# Side-chain swaps in a nanobody against ClpS

The target is the ATP-dependent Clp protease adaptor ClpS, from Bacteroidota.

Target sequence: MQKNAGAINQRELPELASKSLDPSGTERQLILFNDEVNTFDFIIDSLIRVCSHTFEQAEQCTLIAHYKGKCVIKTGSDTEVQQCADALTRLKISVEVN

Starting nanobody, numbered sequentially along the chain: ELQLVESGGGLVQAGGSLTVSCAASGFTSSIRIWGWSRQAPGKERELVAAIPSPGFAEYADTVKGRFTISRDNAKNTLYLQMNSLKPEDTAMYYCAAMGRLVRVIRDSDFDYWGQGTQVTVSG

This is the structural model for those sequences.
Amino acid sequence: MQKNAGAINQRELPELASKSLDPSGTERQLILFNDEVNTFDFIIDSLIRVCSHTFEQAEQCTLIAHYKGKCVIKTGSDTEVQQCADALTRLKISVEVN
Amino acid sequence: ELQLVESGGGLVQAGGSLTVSCAASGFTSSIRIWGWSRQAPGKERELVAAIPSPGFAEYADTVKGRFTISRDNAKNTLYLQMNSLKPEDTAMYYCAAMGRLVRVIRDSDFDYWGQGTQVTVSG
């Protein structure tokens, strides 16, 4: 059961909950999925280099994807998110853009 | 250098509970995965539980539902709460740590070890 310290008075979580999207400047989410092929170090290094994560952010996202199946690793404009997604896909890291 | 010291072992009756603790000192920031292994007389040491982060723990099938691992990074202390103890849980329990993350955590992956604390379950 999820404790809802940030749920909010019908407000969503500030960053992720709404996925409030303007069609022309749509905020997009890059999602990392668990995979059983890449090492954690490879994923961590890739997130730092490609998505400008700090080490701590990359490690936490990698662990979340491993244990929970997926993790949002970047939000931003379509262009920003898609550039990062394309680079990670070329590295054979399992991602999707929402 | 990282040092690990276990405590809290003892004699307990079958069905009972016991908590063992591990105090870390030295280069504690280097701990990425912390865990407990055990070695029963005449058996190979086996991984019991491991915790890469406070919210993510793994357990051996033989202890799932009965044991709970937790770490308190502010106190540099690892805990193992053992409930519903059985005679086959009798073993020397070792605190162990490694400075890297791995997908599949195995006993052989740990680099730092304590001296162990004996848990004996009678009955």

None of these nanobodies has been made or tested, so every structure and binding effect here is a prediction.

1. Should S108E be made in the starting nanobody, recognition of ClpS is predicted to improve. Position 108 lies in the binder's CDR3 loop, and neither serine nor glutamate keeps up any contact with the target there. The swap adds a negative charge, but the contacts do not explain the gain. This mutant becomes the baseline, the design on which the next swap is made.

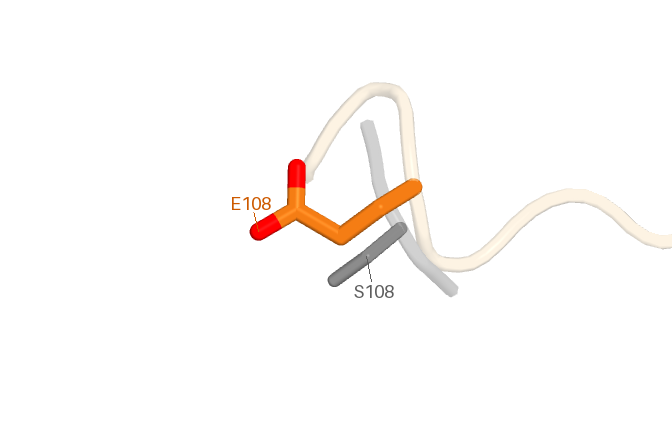
S108E, with the old side chain in gray and the new one in orange; target residues, blue in these close-ups, are too distant to appear here. Throughout, dashed lines are the polar contacts of just the one model drawn; the text follows the consensus of the predictions, so the two can differ.

2. Following R103K, the modelled complex is less stable. In CDR3, Arg103 forms a salt bridge with the target's Asp35, hydrogen-bonds to Asn34 and the backbone of Asp35 and Asn38, and rests against Glu36 and Phe40. Lysine keeps the backbone bonds and lies against Thr39, Phe40 and His66, but loses the salt bridge and the Asn34 bond. A positive charge alone apparently cannot replace arginine's broad, hydrogen-bonding guanidinium group, so Arg103 stays.

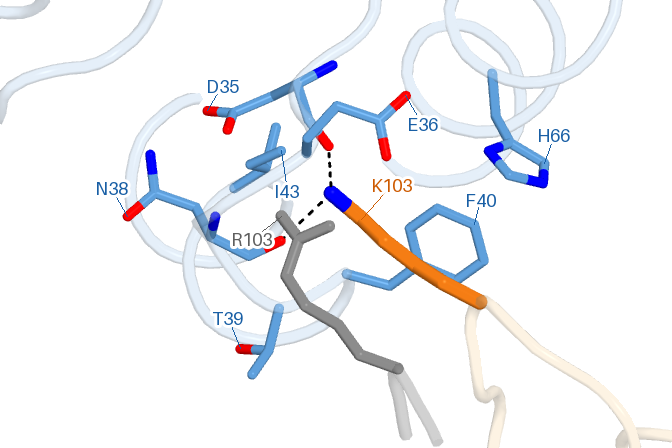
R103K beside target residues including Asp35, Asn38, Phe40 and His66.

3. Versus the baseline, F56Y is predicted to bind worse. Phe56 in CDR2 lies against the target's Leu63, Ile64, Tyr67 and Lys68, and tyrosine meets the same residues. The contacts leave the loss unexplained, though a hydroxyl with no bonding partner may be costly on this largely nonpolar patch. Phenylalanine is kept.

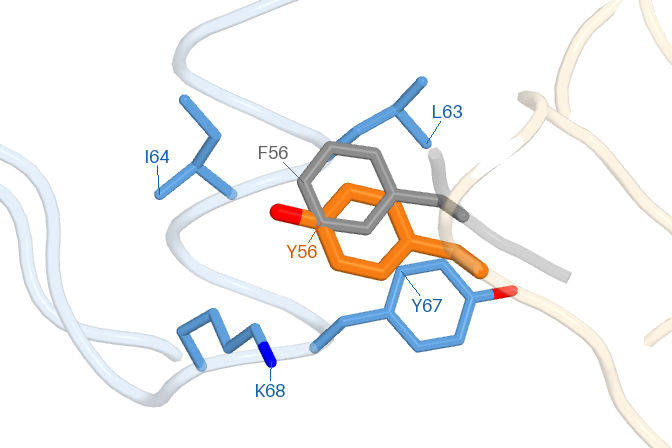
F56Y with the target's Leu63, Ile64, Tyr67 and Lys68.

4. With R103T, recognition of the target is expected to deteriorate sharply. The mutant has no reliable placement on ClpS, so its contacts cannot be read. Threonine can form hydrogen bonds, but it is uncharged and probably much too short to reach the target loop that arginine holds at Asp35 and Asn38. The swap is dropped.

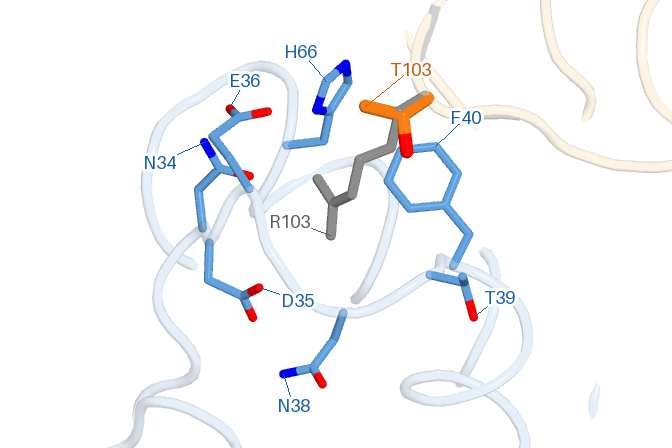
R103T laid onto the baseline's pose, near the target's Asn34, Asp35, Asn38 and Phe40.

5. After V102M, the computed complex is less stable. Val102 in CDR3 only grazes the target's Phe40, and methionine does no more, so the contacts offer no clear cause. One possibility is that trading a branched side chain for a long, flexible one loosens the binder loop. The baseline keeps valine.

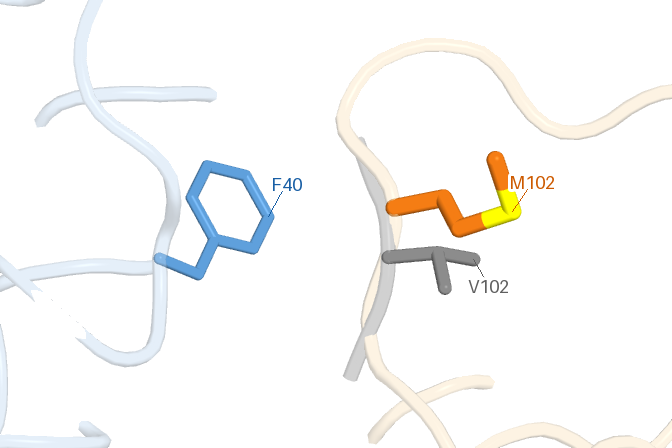
V102M next to the target's Phe40.

6. Compared with the baseline, V102I is predicted to bind about equally well. Isoleucine brushes the target's Phe40 as lightly as valine does. Unlike methionine, both branch close to the backbone, which suggests that restraining the loop may matter more here than adding nonpolar surface. The swap is not carried forward.

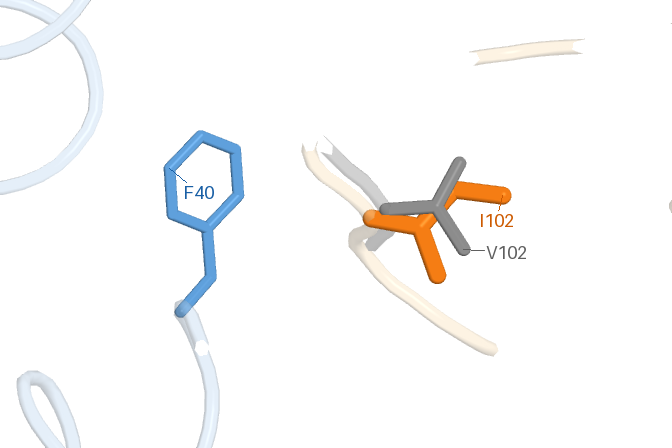
V102I next to the target's Phe40.

7. Should L101F be made, predicted recognition of ClpS deteriorates greatly. Leu101 in CDR3 nestles against Phe40 and Glu59, both on target helices, whereas the mutant settles into no dependable binding arrangement. Phenylalanine is also hydrophobic, so the likely trouble is the size and shape of its rigid ring. Leucine remains.

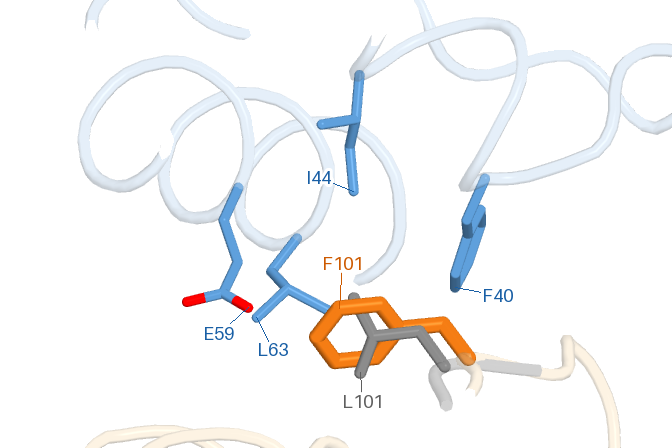
L101F among the target's Phe40, Ile44, Glu59 and Leu63.

8. Following S53M, the complex is predicted to be far less stable. Ser53 in CDR2 makes only glancing contact with the target's Leu63, yet with methionine the nanobody's position becomes uncertain. Light contact need not mean spare room, and the longer side chain may crowd the target helix. Serine is retained.

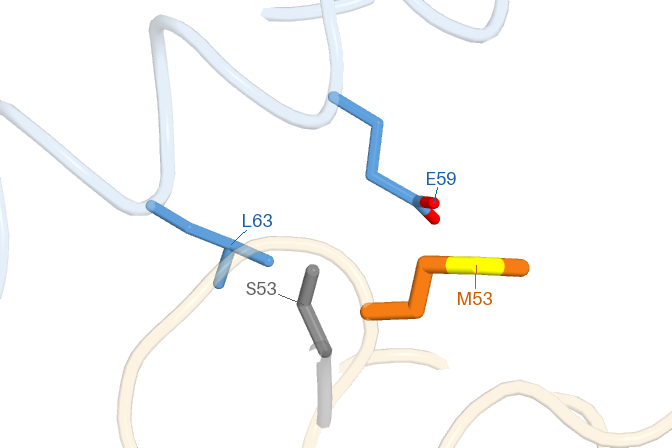
S53M laid onto the baseline's pose, beside the target's Glu59 and Leu63.

9. Against the baseline, R103M is expected to bind far worse. Methionine offers much of arginine's length, but cannot supply its salt bridge to the target's Asp35 or donate hydrogen bonds to the nearby backbone. No trustworthy bound structure emerges, which suggests that reach without a polar tip is insufficient. The baseline is unchanged.

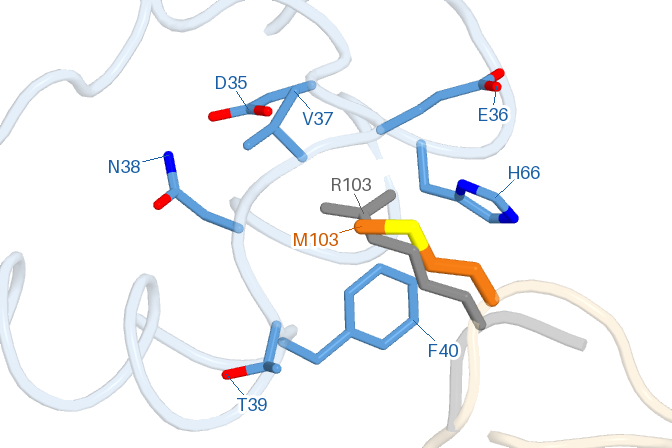
R103M with target residues including Asp35, Glu36, Asn38 and Phe40.

10. If L101D is made, modelled recognition of the target falls steeply. Leucine's packing against the target's Phe40 and Glu59 gives way to an ill-defined complex. Aspartate would remove nonpolar surface and bring a negative charge close to Glu59, and either could plausibly hurt. The swap is set aside.

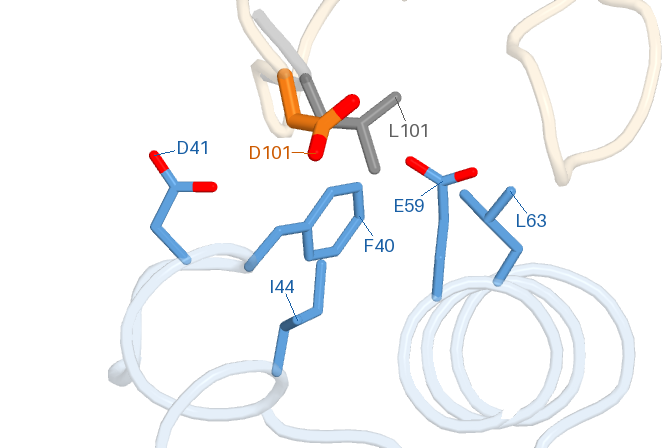
L101D laid onto the baseline's pose, among the target's Phe40, Asp41, Ile44, Glu59 and Leu63.

11. After L101N, the predicted complex is much less stable. Asparagine is roughly aspartate's size but neutral, and this mutant cannot be placed with confidence either. Charge repulsion is therefore unlikely to be the whole story: the surface around the target's Phe40 seems to need a nonpolar partner. Leu101 stays.

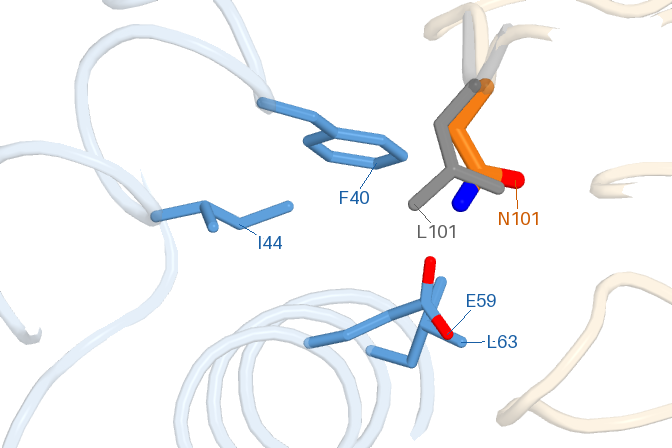
L101N laid onto the baseline's pose, among the target's Phe40, Ile44, Glu59 and Leu63.

12. Versus the baseline, L101G is computed to bind far worse. Glycine removes the side chain that meets the target's Phe40 and Glu59, may make CDR3 floppier, and leaves the binding geometry unresolved. Taken with the aromatic and polar replacements, this points to a need for a medium-sized aliphatic group, and leucine is kept.

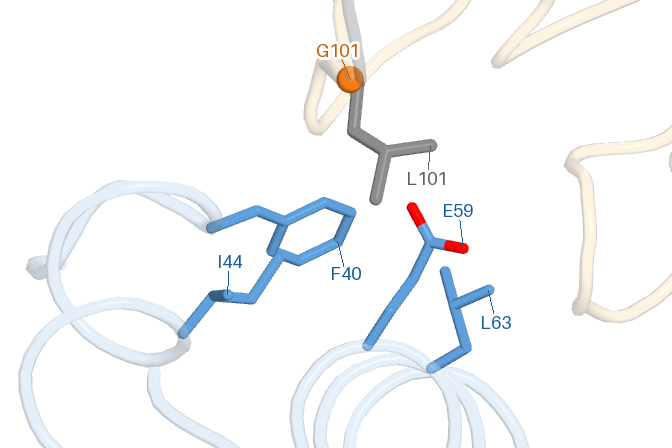
L101G laid onto the baseline's pose, with the target's Phe40, Ile44, Glu59 and Leu63.

13. Should R103L be made, recognition of ClpS is expected to deteriorate severely. Leucine might in principle suit the target's Phe40, but its side chain can form none of arginine's bonds to Asn34, Asp35 and Asn38. The mutant finds no convincing placement, consistent with this site needing a long, positively charged hydrogen-bond donor. Arg103 remains.

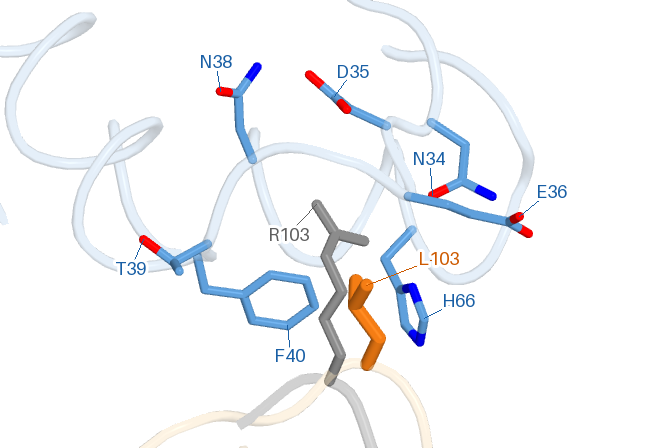
R103L near target residues including Asn34, Asp35, Asn38 and Phe40.

14. Following P52S, the modelled complex is more stable. Pro52 in CDR2 leans on the target's Tyr67, while serine gives that up and only skims Leu63. The gains appear elsewhere in the binder: Ser53 hydrogen-bonds to the target's Glu59, Pro54 settles against that same glutamate, and Arg32 in CDR1 forms a salt bridge with the target's Asp41. Removing proline's ring probably lets the loop seat itself better. The baseline now carries S108E and P52S.

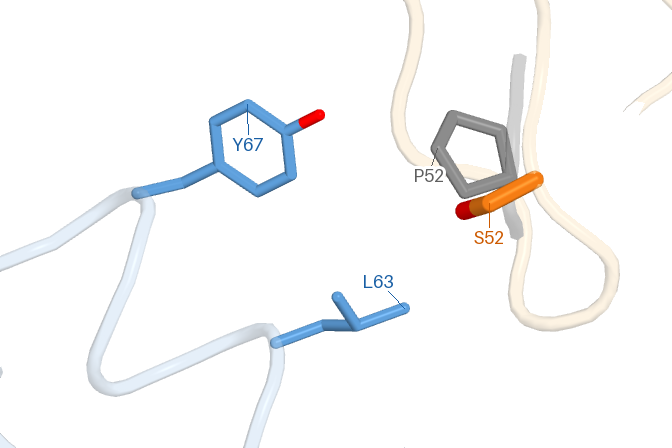
P52S with the target's Leu63 and Tyr67.

15. Relative to that baseline, V102P is predicted to bind better. Proline, like valine, hardly meets the target's Phe40, but the binder's neighbouring Arg103 gains a salt bridge with the target's Glu36. Proline may hold CDR3 in a favorable shape, a reading that fits both the loss with flexible methionine and the tie with branched isoleucine. V102P joins the baseline.

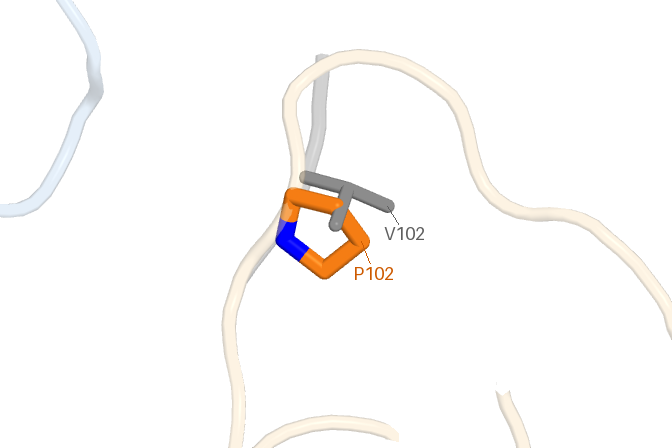
V102P, with no target residue near enough to be drawn.

16. With T28I, recognition of the target is expected to continue essentially unaltered. Position 28 is in CDR1, where neither threonine nor isoleucine makes lasting contact with ClpS. The added hydrophobic surface appears to have nothing on the target to cover, and the baseline keeps threonine.

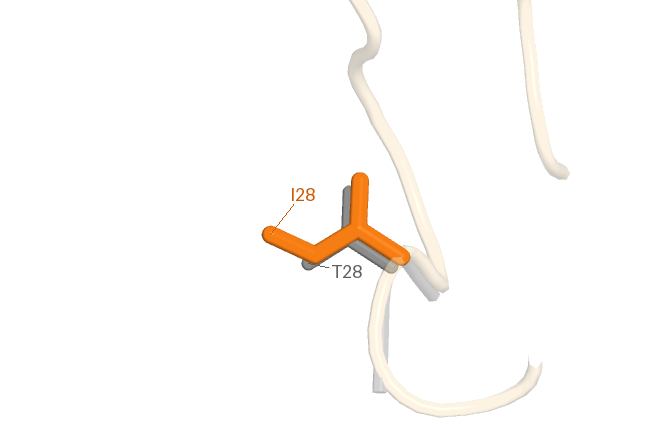
T28I, with no target residue near enough to be drawn.

17. Following F56V, the computed complex is far less stable. The binder's Phe56 spans the target's Leu63, Ile64 and Tyr67, while the valine mutant has no well-defined bound position. Valine is nonpolar but probably too small to cover this patch, which would also explain why tyrosine, with its ring intact, costs less. Phe56 stays.

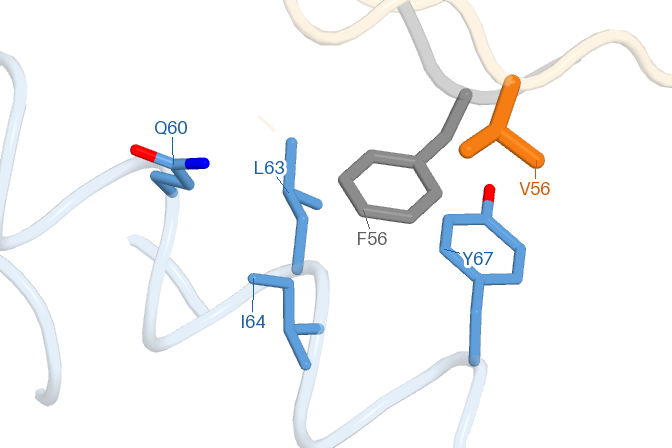
F56V with the target's Gln60, Leu63, Ile64 and Tyr67.

The best design overall combines S108E, P52S and V102P. It is predicted to bind far better than the starting nanobody, and its interface is modelled with confidence.

Final sequence: ELQLVESGGGLVQAGGSLTVSCAASGFTSSIRIWGWSRQAPGKERELVAAISSPGFAEYADTVKGRFTISRDNAKNTLYLQMNSLKPEDTAMYYCAAMGRLPRVIRDEDFDYWGQGTQVTVSG

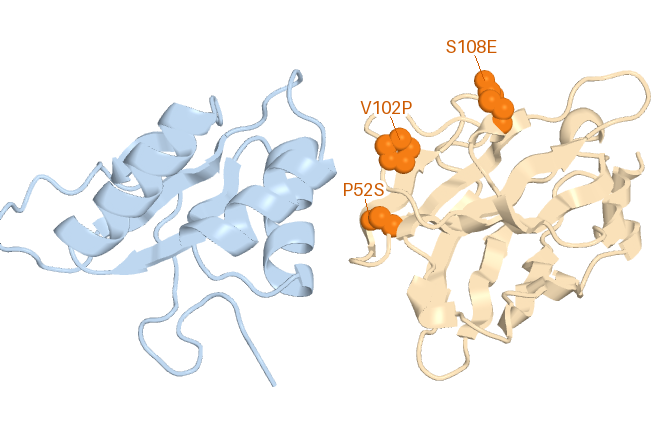
The whole final complex, with ClpS in pale blue, the nanobody in pale orange and the side chains changed by P52S, V102P and S108E as orange spheres.

Against ClpS, the predictions favor a binder anchored by Arg103, Leu101 and Phe56. Position 103 calls for arginine, which in the final model bonds to the target backbone at Asp35 and Asn38 and pairs with Glu36. Position 101 calls for leucine's moderate hydrophobic bulk against the target's Phe40 and Leu63. Position 56 does best with a plain aromatic ring across the target's Leu63, Ile64 and Tyr67.

Polar contacts surround these anchors. The binder's Arg32 pairs with the target's Asp41 and Glu59, and the binder's Glu58 hydrogen-bonds to the target's Tyr67, although no swap probes either position. The models also favor serine at binder positions 52 and 53 and proline at 102, probably for loop shape and fit, along with glutamate at 108 for reasons the contacts do not reveal.

The predictions argue against shortening or neutralizing Arg103, and against an aromatic ring, a polar group or glycine at 101. They also disfavor shrinking Phe56 or adding a hydroxyl to it, and placing a long side chain such as methionine at 53 or 102.